# A nanobody against the ATP synthase epsilon chain

This site on the ATP synthase epsilon chain of Prochlorococcus marinus poses a mixed chemical problem. Hydrophobic side chains lie beside exposed backbone groups and charged residues, so a binder has to cover nonpolar surface while leaving polar atoms with partners. All structures and binding effects here are computed, not measured, and may be mistaken.

Target sequence: MSLTLRVLAPDQSVFDGTAEEVILPSTTGLIGILPGHISLVTALDIGVMRVRTNGAWNSIALMGGFAEVEADDVTVLVNGAELGDSIDATTAEAELEQAKAKVSQMEGQEPSTEKIKAQQTFNRARARVQATK

Starting nanobody (VHH): QVQLVESGGGLVQAGASLRLSCAASGSIDESEAFYFGWYRQAPGKQRELVAAIQNNDGAINYADSVKGRFTISRDRAKNMVYLQMNSLKPEDTAVYYCNFKEYSPTDTEESWGQGTQVTVSS

This is the structural model for those sequences.
């Protein structure tokens, strides 16, 4: 048995095929999806989705969205996605360090649009680095 | 590191029942996402998932070939995972393995037992 998986961003299909196992970055925590999983609809965090195909794991950085699991069909609809293999790890690490420094410099400041944006940039950068590993 | 030891296998006739047990030991963090699974491998075939039970959402998975006949359960207090196998068929003959898998964004940590033989005679 296997899963049918589609990962859809606004302008492209990032993955369309079969999978043995999927790990989703749900807002409630990581969720493993195996064949025979019960029906599920969940919101997804900015984070890393992992997909096992042909015995090997691959990672996809997700910029938040939703997933639906129904009868071994997994549909992931996200605001943005990048295959881990397409991300330059050195560049992603540098961007993460810059984003982390920005968040640290704003620690203790009152809530603001700038602080929220800095945190989101950090979350995206962290997901992109995690996806390269 | 989680360690797993299976027991309860044996030789039975078609239509009989068996209950497999898996004793888990080591550090299990109930706040992390993980599952316990039962896999089986018949001679000349690939290892296949039979049943799984997840801690995060409580989901239980069964292979189509065992639905309605097998039941997976977990006793958290005893760190035991069970596979109740009813209405056994010769096609269920295999080595059954207990599996523990813990998820992280960058890795998946896995532990396997040594396996227990189940043989179903016709």
């Amino acid at each position: 048995m296997s899963l049918t998986l589609r990962v859809l961003a606004p302008d492209q299909s990032v993955f369309d095929g079969t999978a043995e196992e999927v790990i989703l970055p749900s807002t409630t925590g990581l969720i493993g999806i195996l064949p025979g999983h019960i029906s599920l609809v969940t919101a997804l965090d900015i984070g890393v989705m992992r997909v096992r195909t042909n015995g090997a794991w691959n990672s996809i950085a997700l910029m938040g969205g939703f997933a639906e699991v129904e009868a071994d069909d997994v549909t992931v609809l996200v605001n943005g996605a990048e295959l881990g293999d397409s991300i330059d790890a050195t560049t992603a690490e540098a961007e993460l360090e810059q984003a982390k420094a920005k968040v640290s410099q704003m620690e203790g400041q009152e809530p603001s649009t700038e602080k929220i944006k800095a945190q989101q940039t950090f979350n995206r950068a962290r997901a992109r680095v995690q996806a390269t590993k | 590191q989680v360690q797993l030891v299976e027991s309860g296998g044996g030789l039975v006739q078609a239509g009989a029942s068996l209950r497999l047990s898996c004793a888990a030991s080591g550090s299990i963090d109930e706040s992390e996402a993980f599952y316990f699974g039962w896999y089986r491998q018949a001679p000349g075939k690939q290892r296949e998932l039979v049943a799984a039970i997840q801690n995060n959402d409580g989901a239980i998975n069964y292979a189509d070939s065992v639905k309605g006949r097998f039941t997976i359960s977990r006793d958290r207090a005893k760190n035991m995972v069970y596979l109740q196998m009813n209405s056994l068929k010769p096609e269920d003959t295999a080595v059954y393995y207990c599996n523990f898998k813990e998820y992280s964004p960058t890795d998946t940590e896995e532990s396997w037992g040594q396996g227990t033989q189940v043989t179903v005679s016709s």

Numbering is sequential along each chain rather than by an antibody scheme, and all mutations are in the binder. Initially, CDR1 and CDR2 meet the target strand and loop running from Leu30 to His37. CDR3 shares that strand and also reaches target Glu21, Arg50 and the helical Gln130. Each variant is built from the best design so far and compared with it.

## 1. p.Pro105Leu

The predicted outcome of p.Pro105Leu for engagement of the target is a loss. Pro105 in CDR3 rests against target Gln130, whereas the leucine variant cannot be placed reliably. The proline ring restricts the backbone and may help hold the loop in shape. The starting design stays.

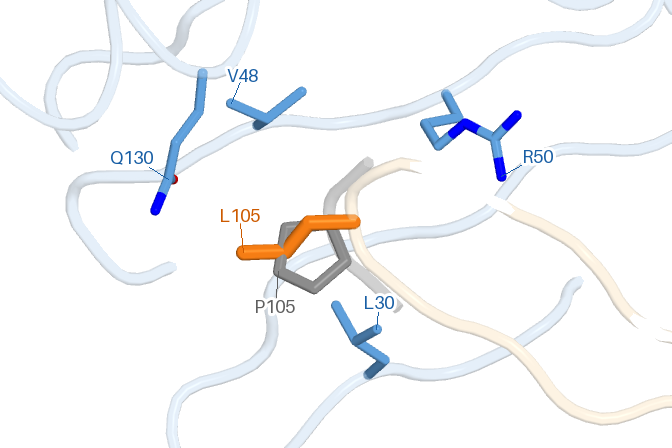
Close-up of p.Pro105Leu, with the old side chain gray, the new one orange, and target Leu30, Val48, Arg50 and Gln130 blue. Throughout, dashed lines are the polar contacts of just the one model drawn; a bond that most other predictions lack is treated as absent in the text.

## 2. p.Asn56His/p.Ser104Phe/p.Thr106Ser

If p.Asn56His/p.Ser104Phe/p.Thr106Ser is applied, binding is expected to go down. Beforehand, CDR2 Asn56 hydrogen-bonds to the target Leu30 backbone. In CDR3, Ser104 grazes the surface and Thr106 lies against target Gln130 and Lys133. No dependable complex emerges, so the cause is unresolved and the starting design remains.

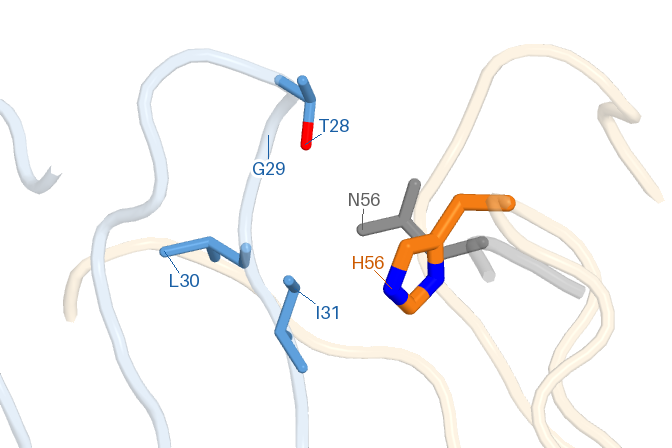
The p.Asn56His site with target Thr28, Gly29, Leu30 and Ile31.

## 3. p.Ala33Ser/p.Asn56Val/p.Asn61Ser

If p.Ala33Ser/p.Asn56Val/p.Asn61Ser were made, binding would be improved, according to the prediction. CDR1 Ser33 keeps alanine's contact with target Leu30 and adds a hydrogen bond to its backbone. CDR2 Val56 gives up asparagine's bond to that backbone and leans on target Thr28.

CDR2 Ser61 loses the bonds to the backbone of target Leu34 and Pro35, while framework Tyr62 gains a main-chain bond with target Gly36. The new contacts appear to outweigh those lost, though this variant cannot apportion credit. All three mutations carry forward.

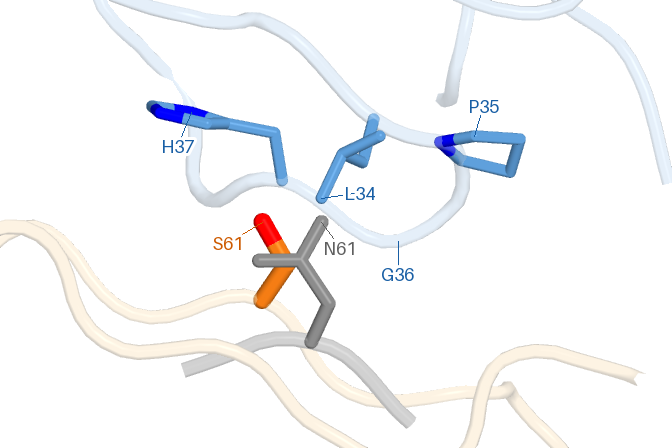
The p.Asn61Ser site with target Leu34, Pro35, Gly36 and His37.

## 4. p.Ser61Gly/p.Tyr103Asn/p.Asp107Glu

With p.Ser61Gly/p.Tyr103Asn/p.Asp107Glu applied, predicted binding is greatly reduced. Binder Ser61 makes little contact, and Asp107 bonds to target Arg50 through its own backbone. CDR3 Tyr103 hydrogen-bonds to target Glu21 and covers target Ile23, Leu30 and Gly32. Asparagine seems too short to do both jobs, but the variant has no trustworthy placement and that mutation is not isolated. The set is dropped.

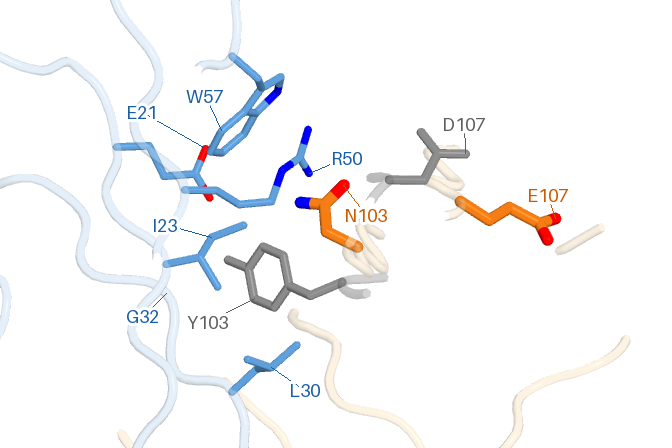
The p.Tyr103Asn/p.Asp107Glu mutations laid onto the earlier design's pose, with target Glu21, Ile23, Leu30, Gly32 and Arg50.

## 5. p.Gln54Met/p.Ser61Leu/p.Asp107Tyr

Carrying p.Gln54Met/p.Ser61Leu/p.Asp107Tyr, the binder is predicted to bind much less readily, and its position becomes uncertain. Methionine cannot replace the hydrogen bond from CDR2 Gln54 to the target Gly32 backbone, and Leu61 may crowd the target loop that serine only brushes. Binder Tyr107 could in principle keep the main-chain bond to target Arg50. None is kept.

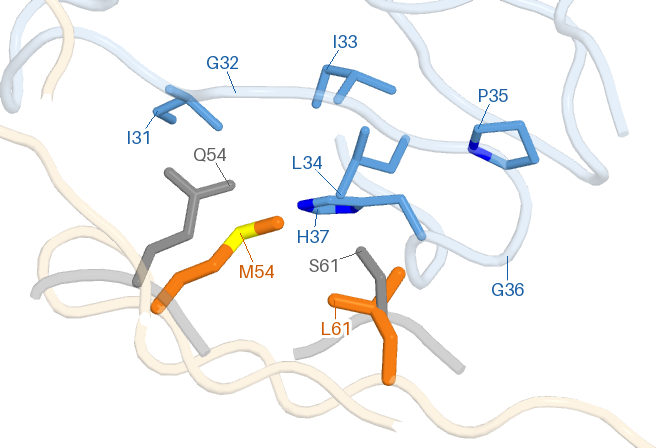
The p.Gln54Met/p.Ser61Leu sites with target residues Ile31 through His37.

## 6. p.Asp57Leu/p.Ala59Gly/p.Asp107Tyr

Following p.Asp57Leu/p.Ala59Gly/p.Asp107Tyr, the modelled complex is more stable. At this stage CDR2 Asp57 only skims target Ile31, whereas leucine settles against target Thr28, Ile31 and Thr42. Binder Val56 shifts from target Thr28 to Leu30.

Binder Gly59, like alanine, hardly meets target His37, and Tyr107 retains the main-chain bond to target Arg50. Replacing a charge with hydrocarbon beside an isoleucine is a plausible, unproven source of the gain. All three mutations join the best design so far.

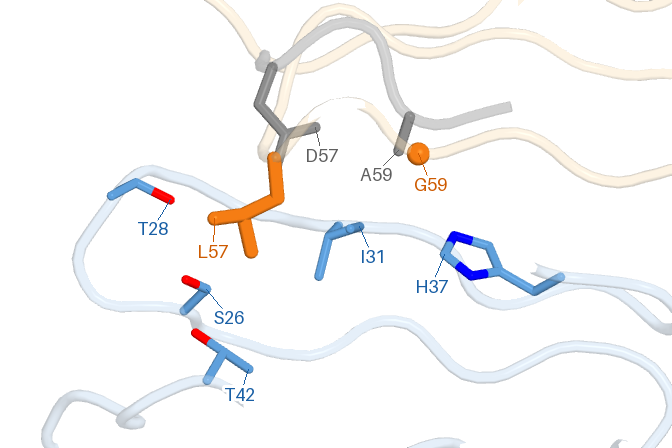
The p.Asp57Leu/p.Ala59Gly sites with target Thr28, Ile31, His37 and Thr42.

## 7. p.Gln54Tyr/p.Leu57Phe/p.Pro105Leu

The computed outcome of p.Gln54Tyr/p.Leu57Phe/p.Pro105Leu for engagement is a large loss, with no reliable binding geometry. Binder Gln54 by now bonds to both target His37 and the Gly32 backbone. Aromatic rings may fit poorly there or in the patch under binder Leu57, and replacing Pro105 is already unfavorable alone in variant 1. The set is discarded.

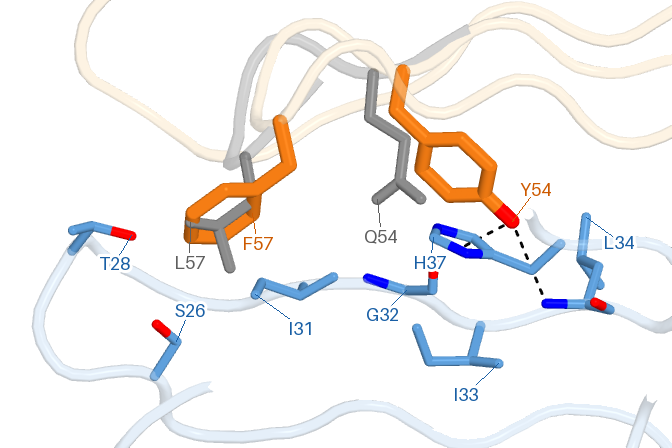
The p.Gln54Tyr/p.Leu57Phe sites with target Thr28, Ile31, Gly32, Leu34 and His37.

## 8. p.Tyr107Glu

If p.Tyr107Glu is applied, binding is expected to stay about flat. Either residue bonds to target Arg50 through the CDR3 backbone, which probably explains the tolerance. Glutamate gains no salt bridge despite the nearby positive charge, and binder Pro105 slips off target Leu30. Tyr107 stays.

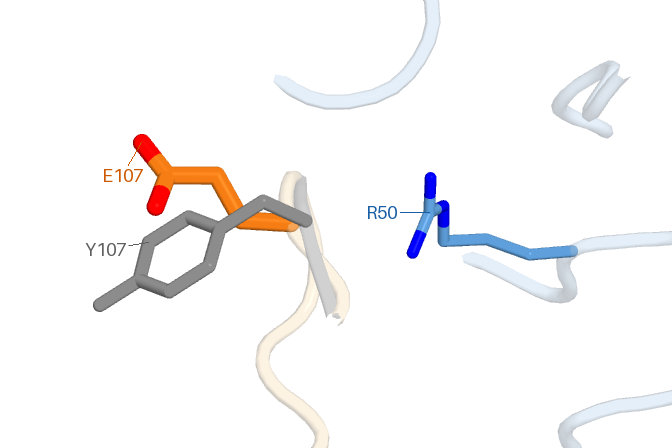
The p.Tyr107Glu site with target Arg50.

## 9. p.Ile60Thr/p.Lys101Val/p.Tyr107Gly

If p.Ile60Thr/p.Lys101Val/p.Tyr107Gly were made, predicted binding would be compromised. CDR2 Thr60 preserves the main-chain pairing with target Ile38, but CDR3 Val101 loses lysine's salt bridge to target Glu21. That may cost more than is saved by removing a like charge near target Arg52.

Binder Gly107 also loses its bond to target Arg50, which the Pro105 backbone picks up, and Val56 leaves target Gly29, Leu30 and Ile31. Several causes are possible, and nothing carries forward.

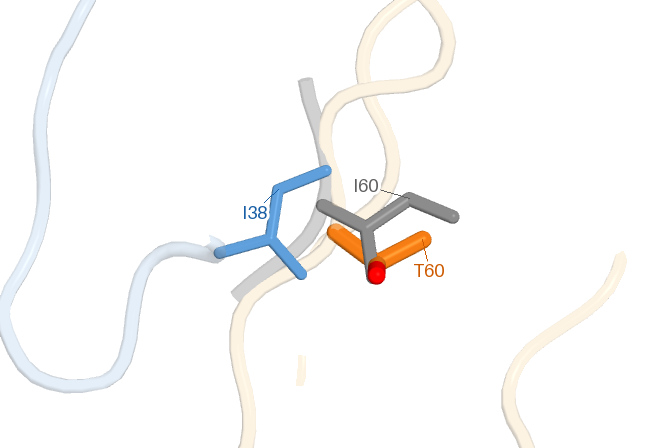
The p.Ile60Thr site with target Ile38.

## 10. p.Tyr103Glu/p.Ser104Arg/p.Tyr107Ser

With p.Tyr103Glu/p.Ser104Arg/p.Tyr107Ser applied, modelled binding is sharply reduced, and no convincing complex forms. Binder Glu103 removes the ring covering target Ile23 and Leu30 and would bring a negative charge toward target Glu21. It is the likeliest cause, since the side chains of binder Ser104 and Tyr107 make little contact. The best design so far is unchanged.

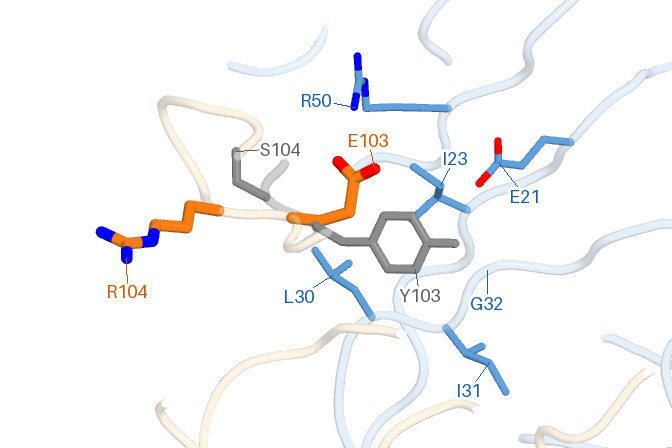
The p.Tyr103Glu/p.Ser104Arg mutations laid onto the earlier design's pose, with target Glu21, Ile23, Leu30 and Arg50.

## 11. p.Gln54Phe/p.Leu57Val/p.Ile60Leu

Given p.Gln54Phe/p.Leu57Val/p.Ile60Leu, the binder is computed to bind far less readily. Its Phe54 lies against target Gly32, Leu34 and His37 but cannot make glutamine's hydrogen bonds. The shorter Val57 has no lasting contact, and Val56 comes off target Gly29 and Leu30, although Leu60 still pairs with the target Ile38 backbone. CDR2 seems to lose both polar anchoring and hydrophobic reach, and the set is dropped.

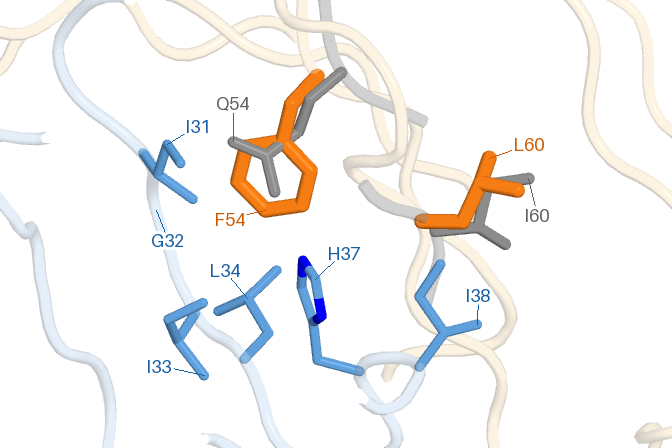
The p.Gln54Phe/p.Ile60Leu sites with target Gly32, Leu34, His37 and Ile38.

## 12. p.Ser33Ala

The predicted outcome of p.Ser33Ala for engagement is a large loss. This reversion isolates one mutation from variant 3. Alanine still touches target Leu30 but lacks the hydroxyl that bonds to its backbone. Binder Val56 also loses target Gly29 and Leu30, and Leu57 loses target Ile31, suggesting that the CDR1 bond helps seat CDR2. Ser33 stays.

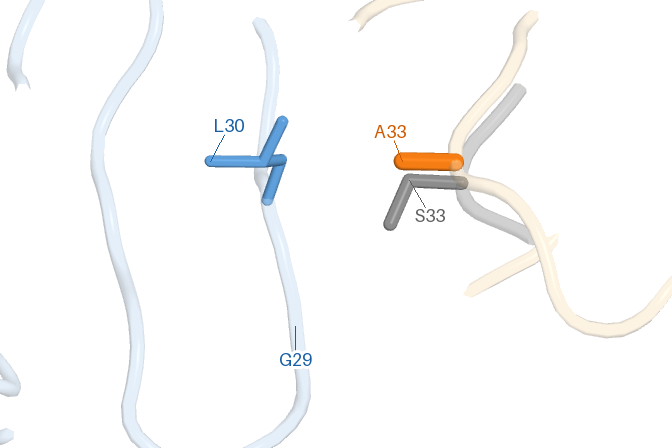
The p.Ser33Ala site with target Gly29 and Leu30.

## 13. p.Ser104Asn

If p.Ser104Asn is applied, binding is expected to fall steeply. Serine and asparagine alike only graze target Leu30 and Arg50 from CDR3. Binder Val56 loses its contact with target Leu30, but the contacts do not account for so large an effect. Ser104 is retained.

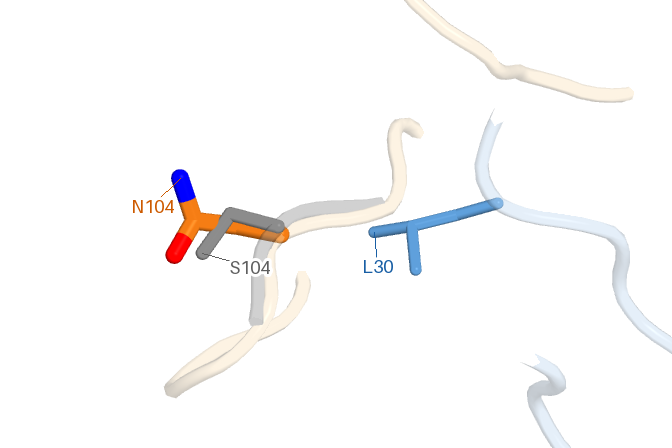
The p.Ser104Asn site with target Leu30.

## 14. p.Ser33Glu

If p.Ser33Glu were made, modelled binding would be severely compromised, and the binder's placement is unresolved. Serine fits against target Leu30 and bonds to its backbone. Glutamate is longer, charged and without a hydroxyl donor, so it probably cannot fill that role. Ser33 again stays.

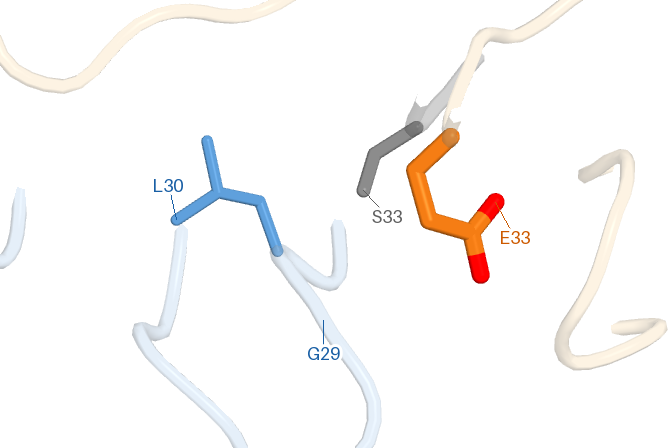
The p.Ser33Glu site with target Gly29 and Leu30.

## 15. p.Ser61Leu/p.Tyr107Asp/p.Thr108His

With p.Ser61Leu/p.Tyr107Asp/p.Thr108His applied, predicted binding is greatly reduced, and no dependable structure results. Binder Leu61 may crowd the loop around target Gly36, while histidine may disrupt the hydrogen bond from CDR3 Thr108 to target Arg50. Binder Asp107 is less suspect because earlier designs accommodate it. None is kept.

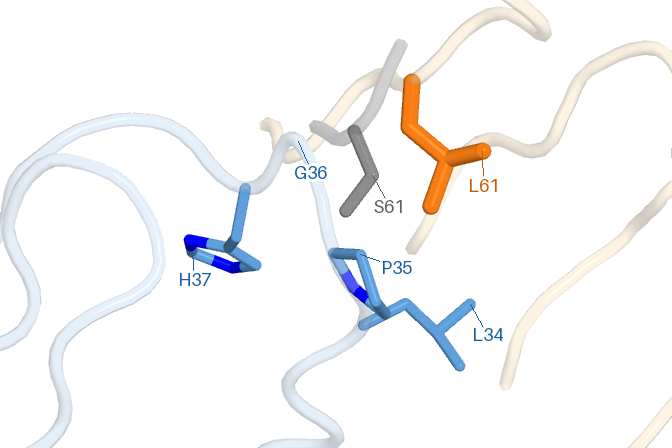
The p.Ser61Leu site with target Leu34, Pro35, Gly36 and His37.

## 16. p.Leu57Met/p.Ser104Arg/p.Tyr107Phe

Following p.Leu57Met/p.Ser104Arg/p.Tyr107Phe, the computed complex is about equally stable. Binder Met57 keeps only target Ile31 of leucine's partners, Arg104 stays peripheral, and Phe107 loses the bond to target Arg50. Binder Val56 and Pro105 shed some packing, while Tyr35 gains packing and a hydrogen bond at target Gly32, and Gln54 reaches target Ile31.

These shifts may cancel. Tolerance of arginine here also argues against simple crowding in variant 13. The best design so far stands.

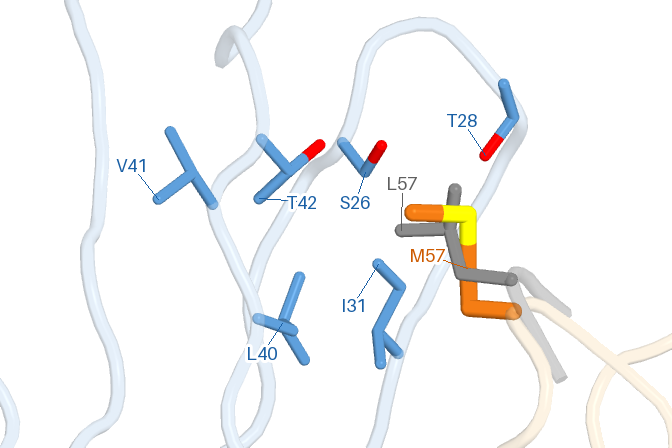
The p.Leu57Met site with target Ser26, Thr28, Ile31 and Thr42.

## 17. p.Ala52Met/p.Gln54Tyr/p.Pro105Leu

Bearing p.Ala52Met/p.Gln54Tyr/p.Pro105Leu, the binder is predicted to bind much less readily and cannot be positioned with confidence. CDR2 Ala52 only brushes target Leu34, and whether methionine fits is unclear. The other mutations, shared with variant 7, remove the binder's hydrogen-bonding Gln54 and the proline lying on target Leu30 and Gln130, which may suffice to explain the loss. The set is discarded.

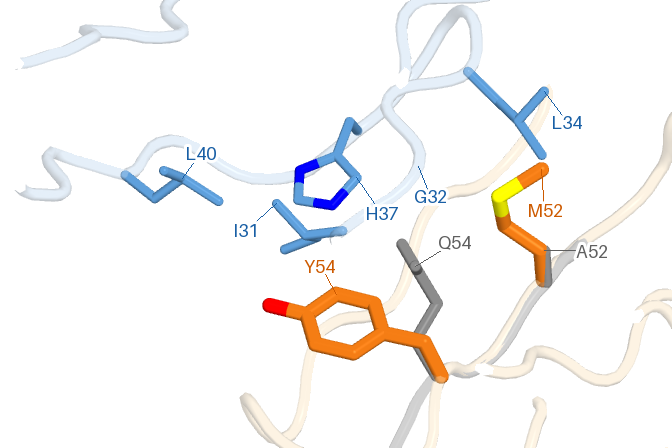
The p.Ala52Met/p.Gln54Tyr mutations laid onto the earlier design's pose, with target Ile31, Gly32, Leu34 and His37.

## 18. p.Tyr35Met

Following p.Tyr35Met, the modelled complex is more stable. CDR1 Tyr35 rests on target Leu34, and methionine covers both that residue and target Gly32. A flexible chain may follow the surface beside a glycine more closely than a rigid ring does. Binder Gln54 gains contact with target Ile31, while Pro105 leaves target Leu30. The mutation is kept.

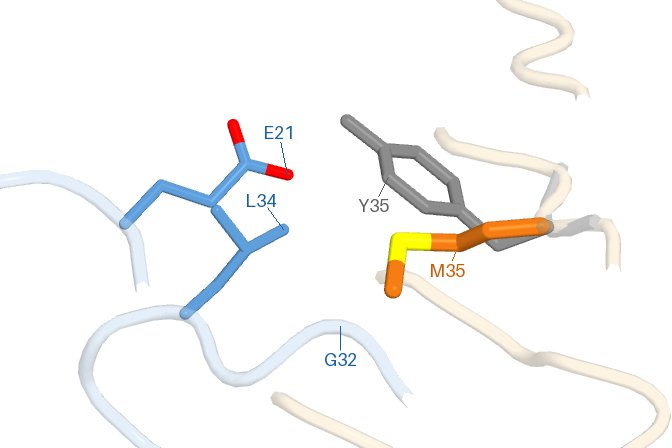
The p.Tyr35Met site with target Glu21, Gly32 and Leu34.

## The resulting design

Variant 18 is the best overall and carries p.Ala33Ser/p.Tyr35Met/p.Asn56Val/p.Asp57Leu/p.Ala59Gly/p.Asn61Ser/p.Asp107Tyr. Its interface is modelled with confidence, and its predicted binding is far better than that of the starting design.

Final sequence: QVQLVESGGGLVQAGASLRLSCAASGSIDESESFMFGWYRQAPGKQRELVAAIQNVLGGISYADSVKGRFTISRDRAKNMVYLQMNSLKPEDTAVYYCNFKEYSPTYTEESWGQGTQVTVSS

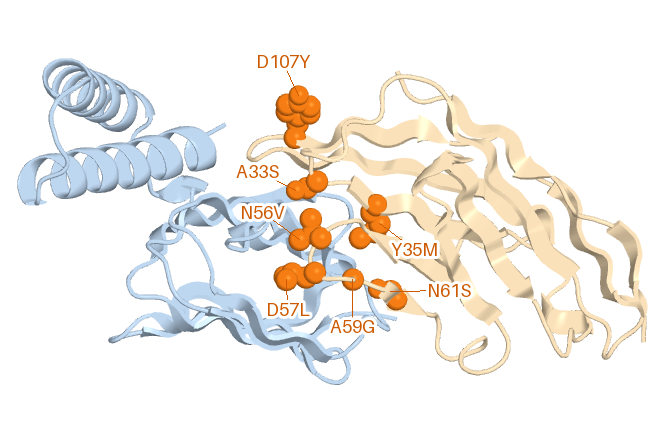
The whole final complex, with the target pale blue, the binder pale orange and side chains that differ from the start as orange spheres.

## What this target wants from a binder

The predictions favor hydrogen bonds to the target's exposed backbone, surrounded by nonpolar packing. Single mutations give the clearest evidence: a small hydroxyl at binder position 33 for the target Leu30 backbone, and methionine at 35 over target Gly32 and Leu34. Combined mutations support glutamine at binder position 54, valine at 56, and leucine or methionine at 57 to reach target Ile31. Serine at binder position 61 appears to suit the neighboring main-chain bonds to target Gly36 and Ile38.

In CDR3, the predictions favor keeping Pro105 against target Gln130 and, less directly, Lys101 and Tyr103 as partners for target Glu21 and Thr108 for target Arg50. Binder position 107 works through its backbone and accepts quite different side chains.

The mutations to avoid on their own evidence are alanine or glutamate at binder position 33, asparagine at 104 and leucine at 105. Combined variants also argue against aromatic or nonpolar residues at 54, leucine at 61, and trading the ring at 103 for a smaller polar or acidic side chain.